User: An arginine on a strand of my target faces an aspartate on an antibody Fv. The target is a Ubiquitin 3 binding protein But2 C-terminal domain-containing protein from Sordariales.

Target: MHLNTIPTLLLAALTTAPLTTAIPLNTRQPSSSNPTCTHIQPTPSPPRLDLINRPDLSTITTQTLTFNLPSSSSTGPCTLRAHFPPHWEVYDSRVEAGGAPLVVNVFDVDGSGSGGSGGSGALVGSVQFADADADANAAAERDRIVTVGSLACRESMSFRFELASDSIGEVGFVQGYDAGLGVEGGLEVVFGESC

Starting binder: VH: EVQLVESGGGLVQPGGSLKLSCAASGFTFSDYSMNWVRQAPGKGLEWVARIEDKGYNYDTYYADSVKDRFTISRDDSKNTAYLQMNNLKTEDTAVYYCARKLLGFFGGLDYWGQGTLVTVSS VL: QTVVTQEPSLTVSPGGTVTLTCGSSTGADIRSGTVNWVQQKPGQAPRGLIGYTDDRLSGTPARFSGSLLGGKAALTLSGVQPEDEAEYYCLLPYRRIGVFGGGTKLTVL

Backbone model:
């Protein structure tokens, strides 16, 4: 499986370097081609999401992503989701062989809630980023959307990602632009019509 | 101090077998994925085999060039990884290194041993 | 099938700056956070140099920096020293294994 690592600087370089061949693909256009749906990337864009919950190795990580929306804020809901174009690899290594894909809990850092174990914030959703289909290496031939949750749009929205305490292992994927696939993928906030 | 010391290399005829060892010290061996990488004379590096830690059930992975002929294993009580090589071919002639992998999918190979030479020749 | 391409050789003067690149022939898997760099000095075993595209590993001098450049991974040496003469390999994940580039022989003259 291949991984994509596309920082914000790489996206800028790719879009300027091939001016005559800007990232147009004739296949599998993501829903982002809809002019009424707005897609917001995290700022700064991390190169990857990489969550490890290995308490046996004293390694438990979290990751926070921040999305900055235009000042002309939307009236409709903002949806936090992962978009995995075809062949976008999601790594999921589980301590329990043959178990279900690992569960990631996602918290709105600015929300008031129970505070969950290990952190503050309101739970937005619990998701499995890995495909439940056992043949992840055959790669889905279609776009895959994993919706975390929807909430009121704010100018700055920060979400903390962590593996559920009973999800022992690692979940990871490249975030941002994949130069090999010629598309963007990973976590995004969307708002507007036909998202 | 992290150290990896390979042994068991030598001269063997095509079709023969050889078992390499990698003795580890200076870190908690059982916490790490262990790997074998080879370098043919005058050539670059080729990843050969990987074995996960106990937490990932010692899952193993192999390059296509050695699949079904080589078997990676480990004994955490001896801090040692092994590479059993069967049905050896002249193309398997190389220096064989063991290497420790950093945790996670995106981790690389940080510490390497000095290597042990395997020569497959008539 | 992924082929990882590196410059076969480069030459730099002591104190100079040089950039080594690493690209996949299919364009896949050259992503920030997925490329590692390994240094092998003449007659020596390899050592890890850069992990996670841009993270200097233990013992890696500050003159080494990793980055992405125009769809390729890059290793930049600033203020090159004679002891930097070595072969440099990039390593990318591929399925559950890794694929090394062909290596760049850096000569310091």
């Amino acid at each position: 499986m291949h991984l994509n690592t596309i920082p914000t600087l790489l996206l800028a370089a790719l879009t300027t370097a091939p001016l005559t061949t800007a990232i147009p693909l004739n296949t599998r256009q993501p829903s982002s081609s809809n002019p009424t749906c707005t897609h917001i990337q995290p700022t700064p864009s991390p190169p990857r999401l990489d969550l490890i919950n290995r308490p046996d190795l004293s390694t438990i990580t979290t990751q926070t992503l921040t999305f900055n929306l235009p000042s002309s804020s939307s009236t409709g809901p903002c949806t936090l989701r992962a978009h995995f174009p075809p062949h976008w690899e999601v790594y999921d290594s589980r301590v329990e062989a043959g178990g279900a894909p690992l569960v990631v809990n996602v918290f709105d850092v600015d929300g008031s809630g129970s505070g969950g174990s290990g952190g503050s914030g309101a739970l937005v959703g619990s998701v499995q980023f890995a495909d439940a289909d056992a043949d992840a290496n055959a790669a889905a031939e279609r776009d895959r959307i994993v919706t975390v949750g929807s909430l009121a749009c704010r100018e700055s929205m920060s979400f903390r990602f962590e593996l559920a305490s009973d999800s022992i292992g690692e979940v990871g994927f490249v975030q941002g632009y994949d130069a090999g696939l010629g598309v963007e993928g990973g976590l995004e906030v969307v708002f507007g019509e036909s998202c | 101090e992290v150290q990896l010391v390979e042994s068991g290399g030598g001269l063997v005829q095509p079709g023969g077998s050889l078992k390499l060892s990698c003795a580890a010290s200076g870190f908690t061996f059982s916490d790490y994925s262990m790997n074998w990488v080879r370098q043919a004379p005058g050539k670059g590096l080729e990843w050969v085999a990987r074995i996960e830690d106990k937490g990932y059930n010692y899952d193993t992975y192999y390059a296509d060039s050695v699949k079904d002929r080589f078997t990676i294993s480990r004994d955490d009580s001896k801090n040692t990884a092994y590479l059993q090589m069967n049905n050896l071919k002249t193309e398997d002639t190389a220096v064989y290194y063991c290497a420790r992998k950093l945790l996670g999918f995106f981790g690389g190979l940080d510490y390497w041993g000095q290597g042990t030479l395997v020569t497959v020749s008539s | 099938q992924t082929v990882v391409t590196q410059e076969p050789s480069l030459t730099v003067s002591p104190g100079g700056t040089v950039t080594l690149t690493c690209g996949s022939s299919t364009g896949a898997d050259i992503r920030s956070g997925t490329v590692n760099w390994v240094q092998q000095k003449p007659g020596q075993a390899p050592r890890g140099l850069i992990g996670y595209t841009d993270d200097r590993l233990s013992g890696t001098p500050a003159r080494f920096s990793g980055s992405l450049l125009g769809g390729k991974a890059a290793l930049t040496l600033s203020g090159v020293q004679p002891e930097d003469e070595a072969e440099y390999y990039c390593l990318l994940p591929y399925r559950r294994i890794g694929v090394f580039g062909g290596g760049t022989k850096l000569t310091v003259l």

What surrounds that pair?

Expert: Numbering sequentially along each chain, that salt bridge joins target Arg54 and heavy Asp53. Heavy Tyr56 also rests against the arginine, heavy Phe105 and Phe106 meet target Tyr91, and light Arg31 pairs with target Asp178. Nothing here is measured; all structures and binding effects come from a model.

User: Which direction does affinity move with light Asp29Ser/Arg31Gly?

Expert: Upward, by prediction, so this candidate becomes the reference. Light Ser29 grazes target Val174 and Asp178, whereas the aspartate has no lasting contact. Light Gly31 gives up the arginine's contacts with both, and the pose shifts. Removing an acid near target Asp178 may help, but this pair cannot separate the two effects.

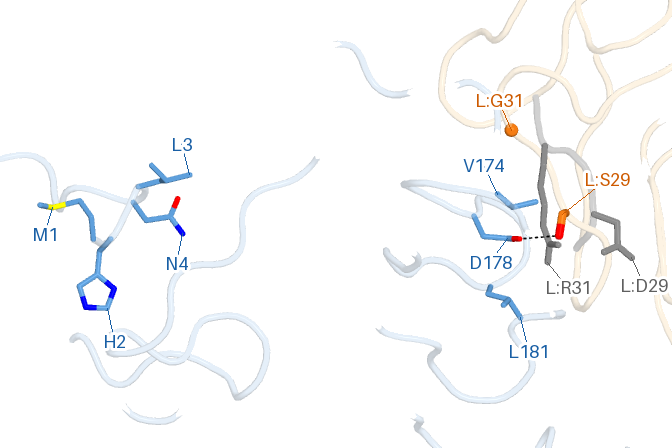
Light Asp29Ser/Arg31Gly, with old side chains gray, new ones orange, and target residues including Val174, Asp178 and Leu181 blue. Each close-up shows one of several predicted models, with close polar atoms joined by dashes; the description keeps to bonds found in a majority of the models.

User: What happens to affinity when heavy Asp53Lys/light Thr34Glu is introduced?

Expert: Predicted affinity falls sharply, and the model cannot place the binder reliably. Lysine would face target Arg54 with a like charge instead of a salt bridge, while glutamate replaces a threonine that skims target Val174. Either could contribute.

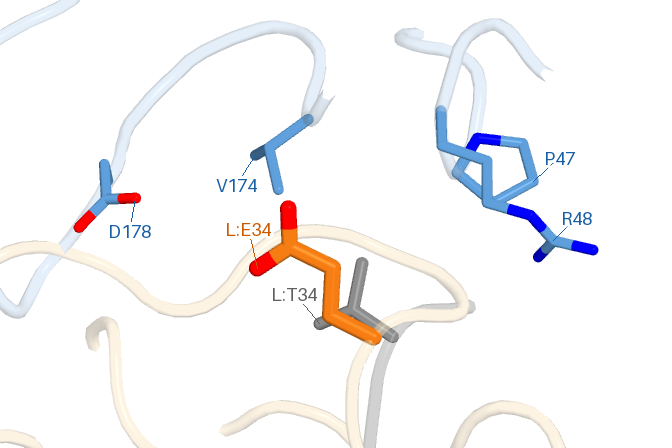
Light Thr34Glu laid onto the reference pose, with target Pro47, Arg48, Val174 and Asp178.

User: What's the likely effect of light Gly33Glu?

Expert: Likely no real change, so the reference stays. The glycine's backbone hydrogen bond to target Arg48 gives way to one from glutamate to the backbone of target Ala179. The pose shifts, and gains and losses appear to cancel.

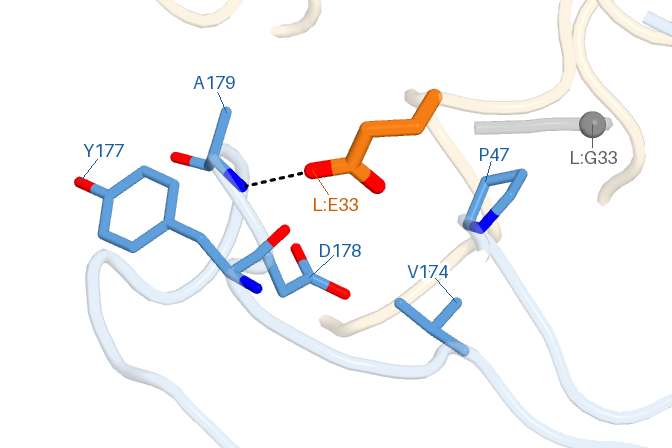
Light Gly33Glu, with the old binder laid onto the new pose, beside target Val174, Asp178 and Ala179.

User: Could heavy Gly55Ser/light Ser32Arg weaken the interaction?

Expert: Yes, it is predicted to weaken it greatly, leaving no dependable pose. In the reference, heavy Gly55 brushes target Arg54, Asp56 and Val95, and light Ser32 lies against target Pro47. Both replacements are larger, so crowding at either site is plausible.

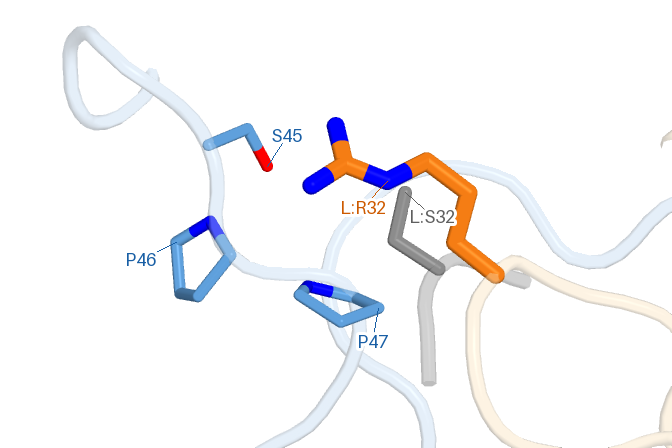
Light Ser32Arg beside target Ser45, Pro46 and Pro47.

User: Consider heavy Asp53Asn. Does it raise, lower, or preserve binding?

Expert: It lowers predicted binding. The salt bridge to target Arg54 dwindles to a glancing contact, and the pose shifts. Asparagine is about the size of aspartate but neutral, which suggests that the charge matters, even with target Asp56 nearby.

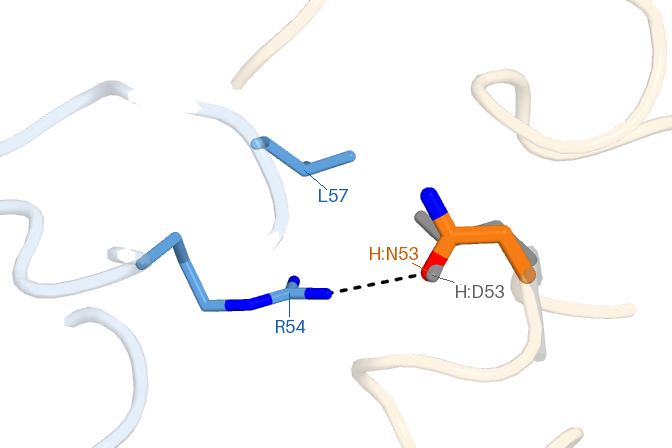
Heavy Asp53Asn with target Arg54 and Leu57.

User: Is binding worse or better with light Gly27Met?

Expert: Neither; computed binding is about the same, and glycine stays. Methionine settles against target Leu181, which glycine only skims, but that hydrophobic contact brings no evident advantage.

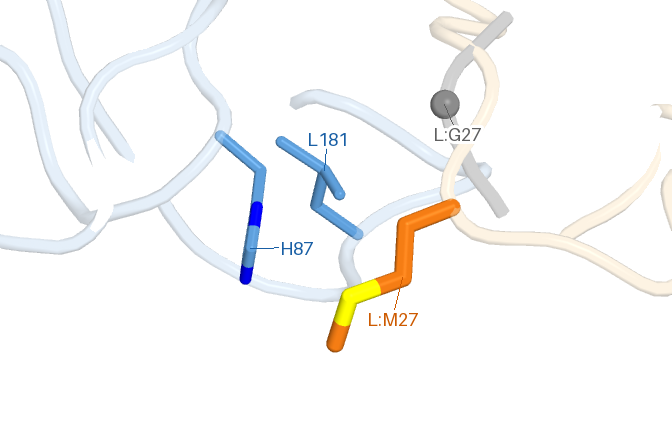
Light Gly27Met with target His87 and Leu181.

User: Which way does affinity move with light Gly31Arg?

Expert: Upward in the model, making this the reference. The restored arginine lies against target Val174, where glycine has no stable contact. As the pose shifts, light Arg95 gains a salt bridge to target Glu96, while heavy Phe105 loses some packing. Only light Asp29Ser now differs from the start, so the earlier predicted gain can be traced to that serine.

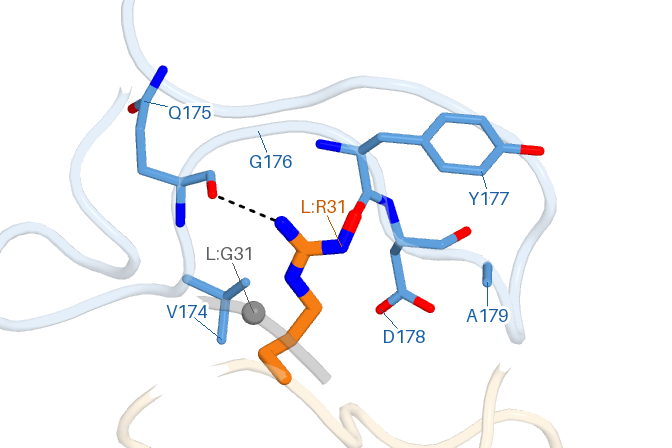
Light Gly31Arg beside the target stretch from Val174 to Ala179.

User: What happens to affinity with heavy Gly104Val?

Expert: Predicted affinity drops steeply. Glycine just reaches target Ile52 and Glu170. Valine presses against that isoleucine, but heavy Leu103 loses its own contact there, and heavy Phe106 leaves target Arg48 and Gly172. The added bulk seems to displace its neighbours.

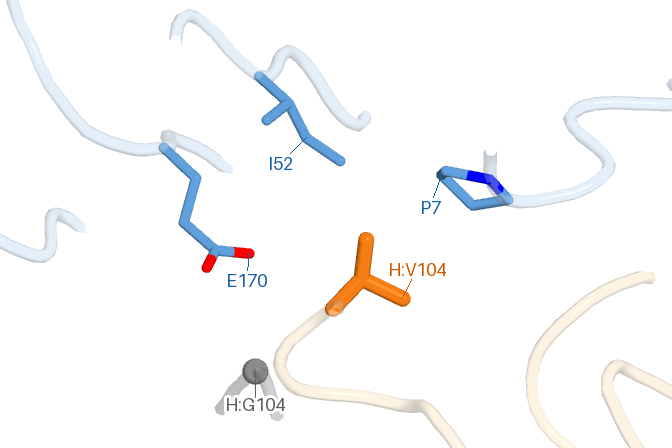
Heavy Gly104Val with target Pro7, Ile52 and Glu170.

User: What's the likely effect of light Ser32Arg/Tyr52Ser?

Expert: A loss in binding is expected. Light Arg32 reaches target Pro47, which the serine does not hold in this reference, but light Ser52 loses the tyrosine's packing against target Arg48. Heavy Phe106 also slips from target Gly172 and Phe173. The missing ring may be costly, though neither substitution is isolated.

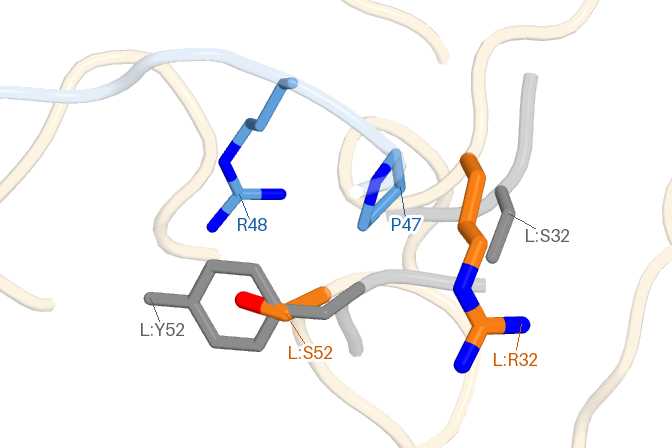
Light Ser32Arg/Tyr52Ser with target Pro47 and Arg48.

User: Could heavy Asp53Tyr/light Arg95Tyr weaken the interaction?

Expert: Yes, severely by prediction, and the binder's placement becomes uncertain. Heavy Asp53 pairs with target Arg54, and light Arg95 with target Glu96 and Asp135. Neutral tyrosines cannot replace those salt bridges, a plausible cost at either position.

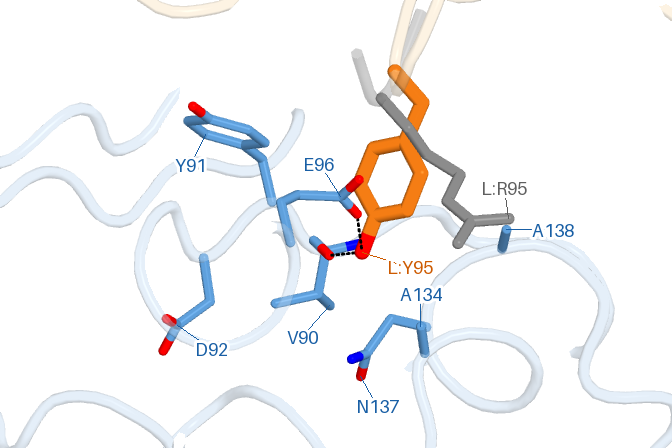
Light Arg95Tyr with target residues including Glu96, Ala134 and Ala138.

User: Consider heavy Asp31Leu. Does it raise, lower, or preserve binding?

Expert: It greatly lowers modelled binding, and no trustworthy pose emerges. The aspartate rests against target Leu57, seemingly a suitable neighbour for leucine, so the contacts don't explain this result.

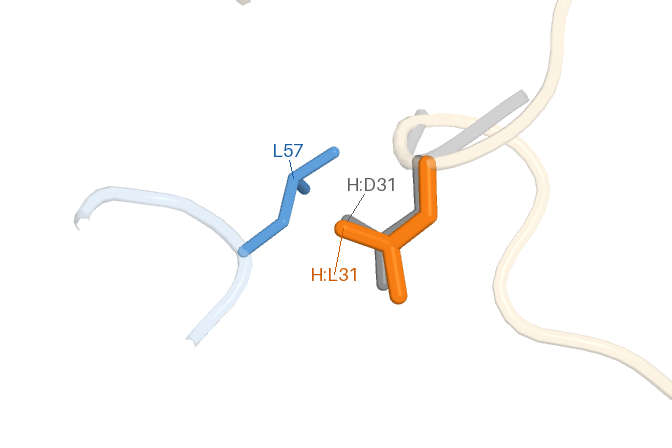
Heavy Asp31Leu laid onto the reference pose, beside target Leu57.

User: Is binding worse or better with light Ile30Ser?

Expert: Better, as predicted by the model, and this candidate becomes the reference. Isoleucine has no persistent target contact. Serine hydrogen-bonds through its backbone to target Asp178 and through its side chain to the backbone of target Gly180. The pose shifts, and light Gly27 also bonds to that glycine, although light Arg95 loses its bridge to target Glu96. A small polar residue may let the two loops fit more closely.

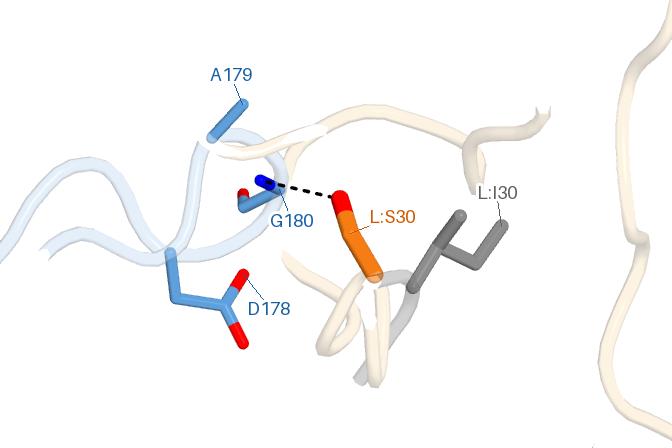
Light Ile30Ser with target Asp178, Ala179 and Gly180.

User: Which direction does affinity move with light Tyr52His?

Expert: Downward, by prediction. The tyrosine's backbone hydrogen-bonds to target Arg48, which histidine only grazes. Light Gly27 and Ser29 also lose their bonds to target Gly180 and Asp178, respectively. The larger ring may help hold the light chain in position.

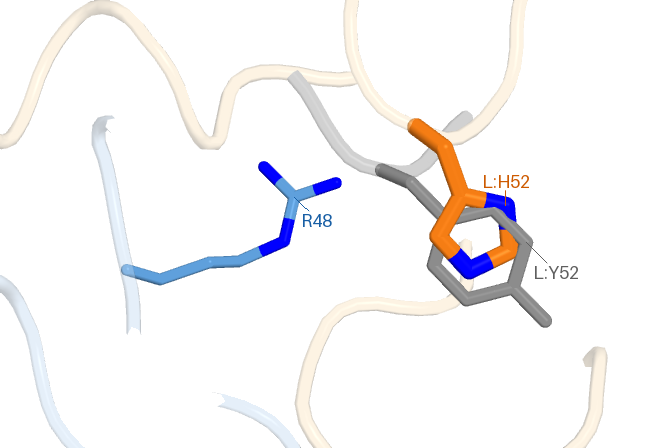
Light Tyr52His beside target Arg48.

User: What happens to affinity when heavy Asn57Met/light Arg31His is introduced?

Expert: Computed affinity holds roughly steady, and the reference stays. Methionine loses the asparagine's faint contact with target Val95. Histidine lies against target Glu89, the arginine's salt-bridge partner in this reference. New contacts between light Arg96 and target Glu96 may compensate.

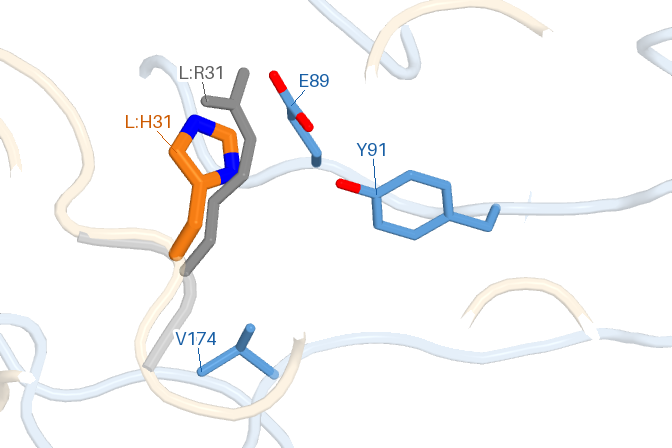
Light Arg31His with target Glu89, Tyr91 and Val174.

User: What's the likely effect of heavy Gly104Asn?

Expert: A large predicted loss in binding. Asparagine presses against target Ile52, which glycine only brushes. The pose shifts, separating heavy Tyr56 from target Val95 and heavy Phe106 from target Tyr91. Since polar asparagine and nonpolar valine both fare badly, limited space or a need for glycine's backbone flexibility seems likelier than polarity to be the cause.

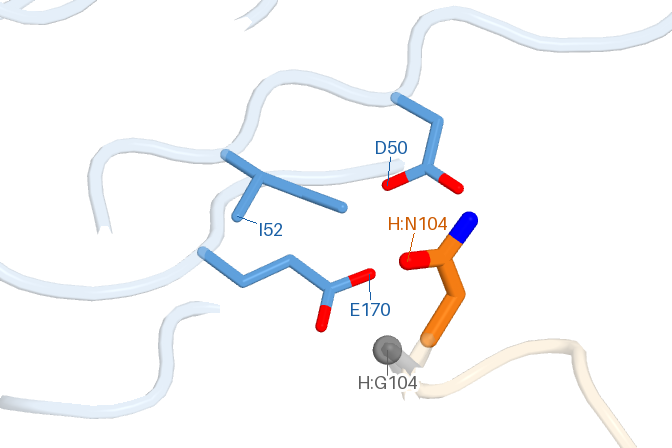
Heavy Gly104Asn with target Asp50, Ile52 and Glu170.

User: Which design is best overall?

Expert: The one carrying light Asp29Ser/Ile30Ser, predicted to bind far better than the start, with a confidently modelled interface.

Final binder: VH: EVQLVESGGGLVQPGGSLKLSCAASGFTFSDYSMNWVRQAPGKGLEWVARIEDKGYNYDTYYADSVKDRFTISRDDSKNTAYLQMNNLKTEDTAVYYCARKLLGFFGGLDYWGQGTLVTVSS VL: QTVVTQEPSLTVSPGGTVTLTCGSSTGASSRSGTVNWVQQKPGQAPRGLIGYTDDRLSGTPARFSGSLLGGKAALTLSGVQPEDEAEYYCLLPYRRIGVFGGGTKLTVL

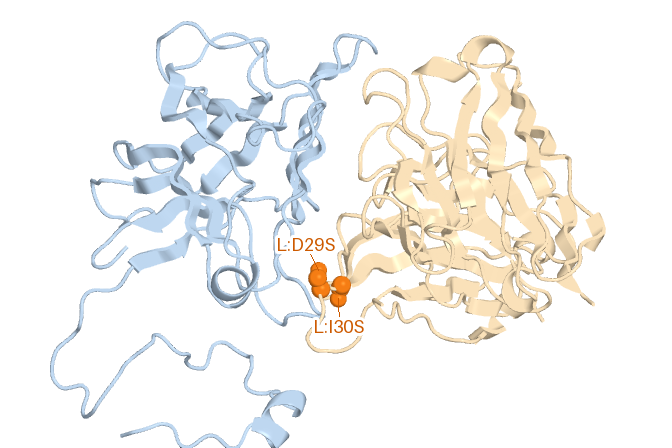
The whole final complex, target pale blue and binder pale orange, with the side chains of light Asp29Ser/Ile30Ser as orange spheres.

User: What does this target want from a binder?

Expert: The predictions favor an acid at heavy 53, facing target Arg54, and small polar side chains at light 29 and 30, hydrogen-bonding to the target loop around Asp178 and Gly180. They prefer tyrosine at light 52, beside target Arg48, and arginine over glycine at light 31, where histidine appears tolerable in a paired substitution.

Heavy Tyr56, Leu103, Phe105 and Phe106 supply aromatic and hydrophobic packing across the target's strands, though no candidate varies them. Among them, the predictions favor keeping heavy 104 as glycine. They disfavor leucine at heavy 31, losing the negative charge at heavy 53, and added bulk that gains one contact while displacing its neighbours.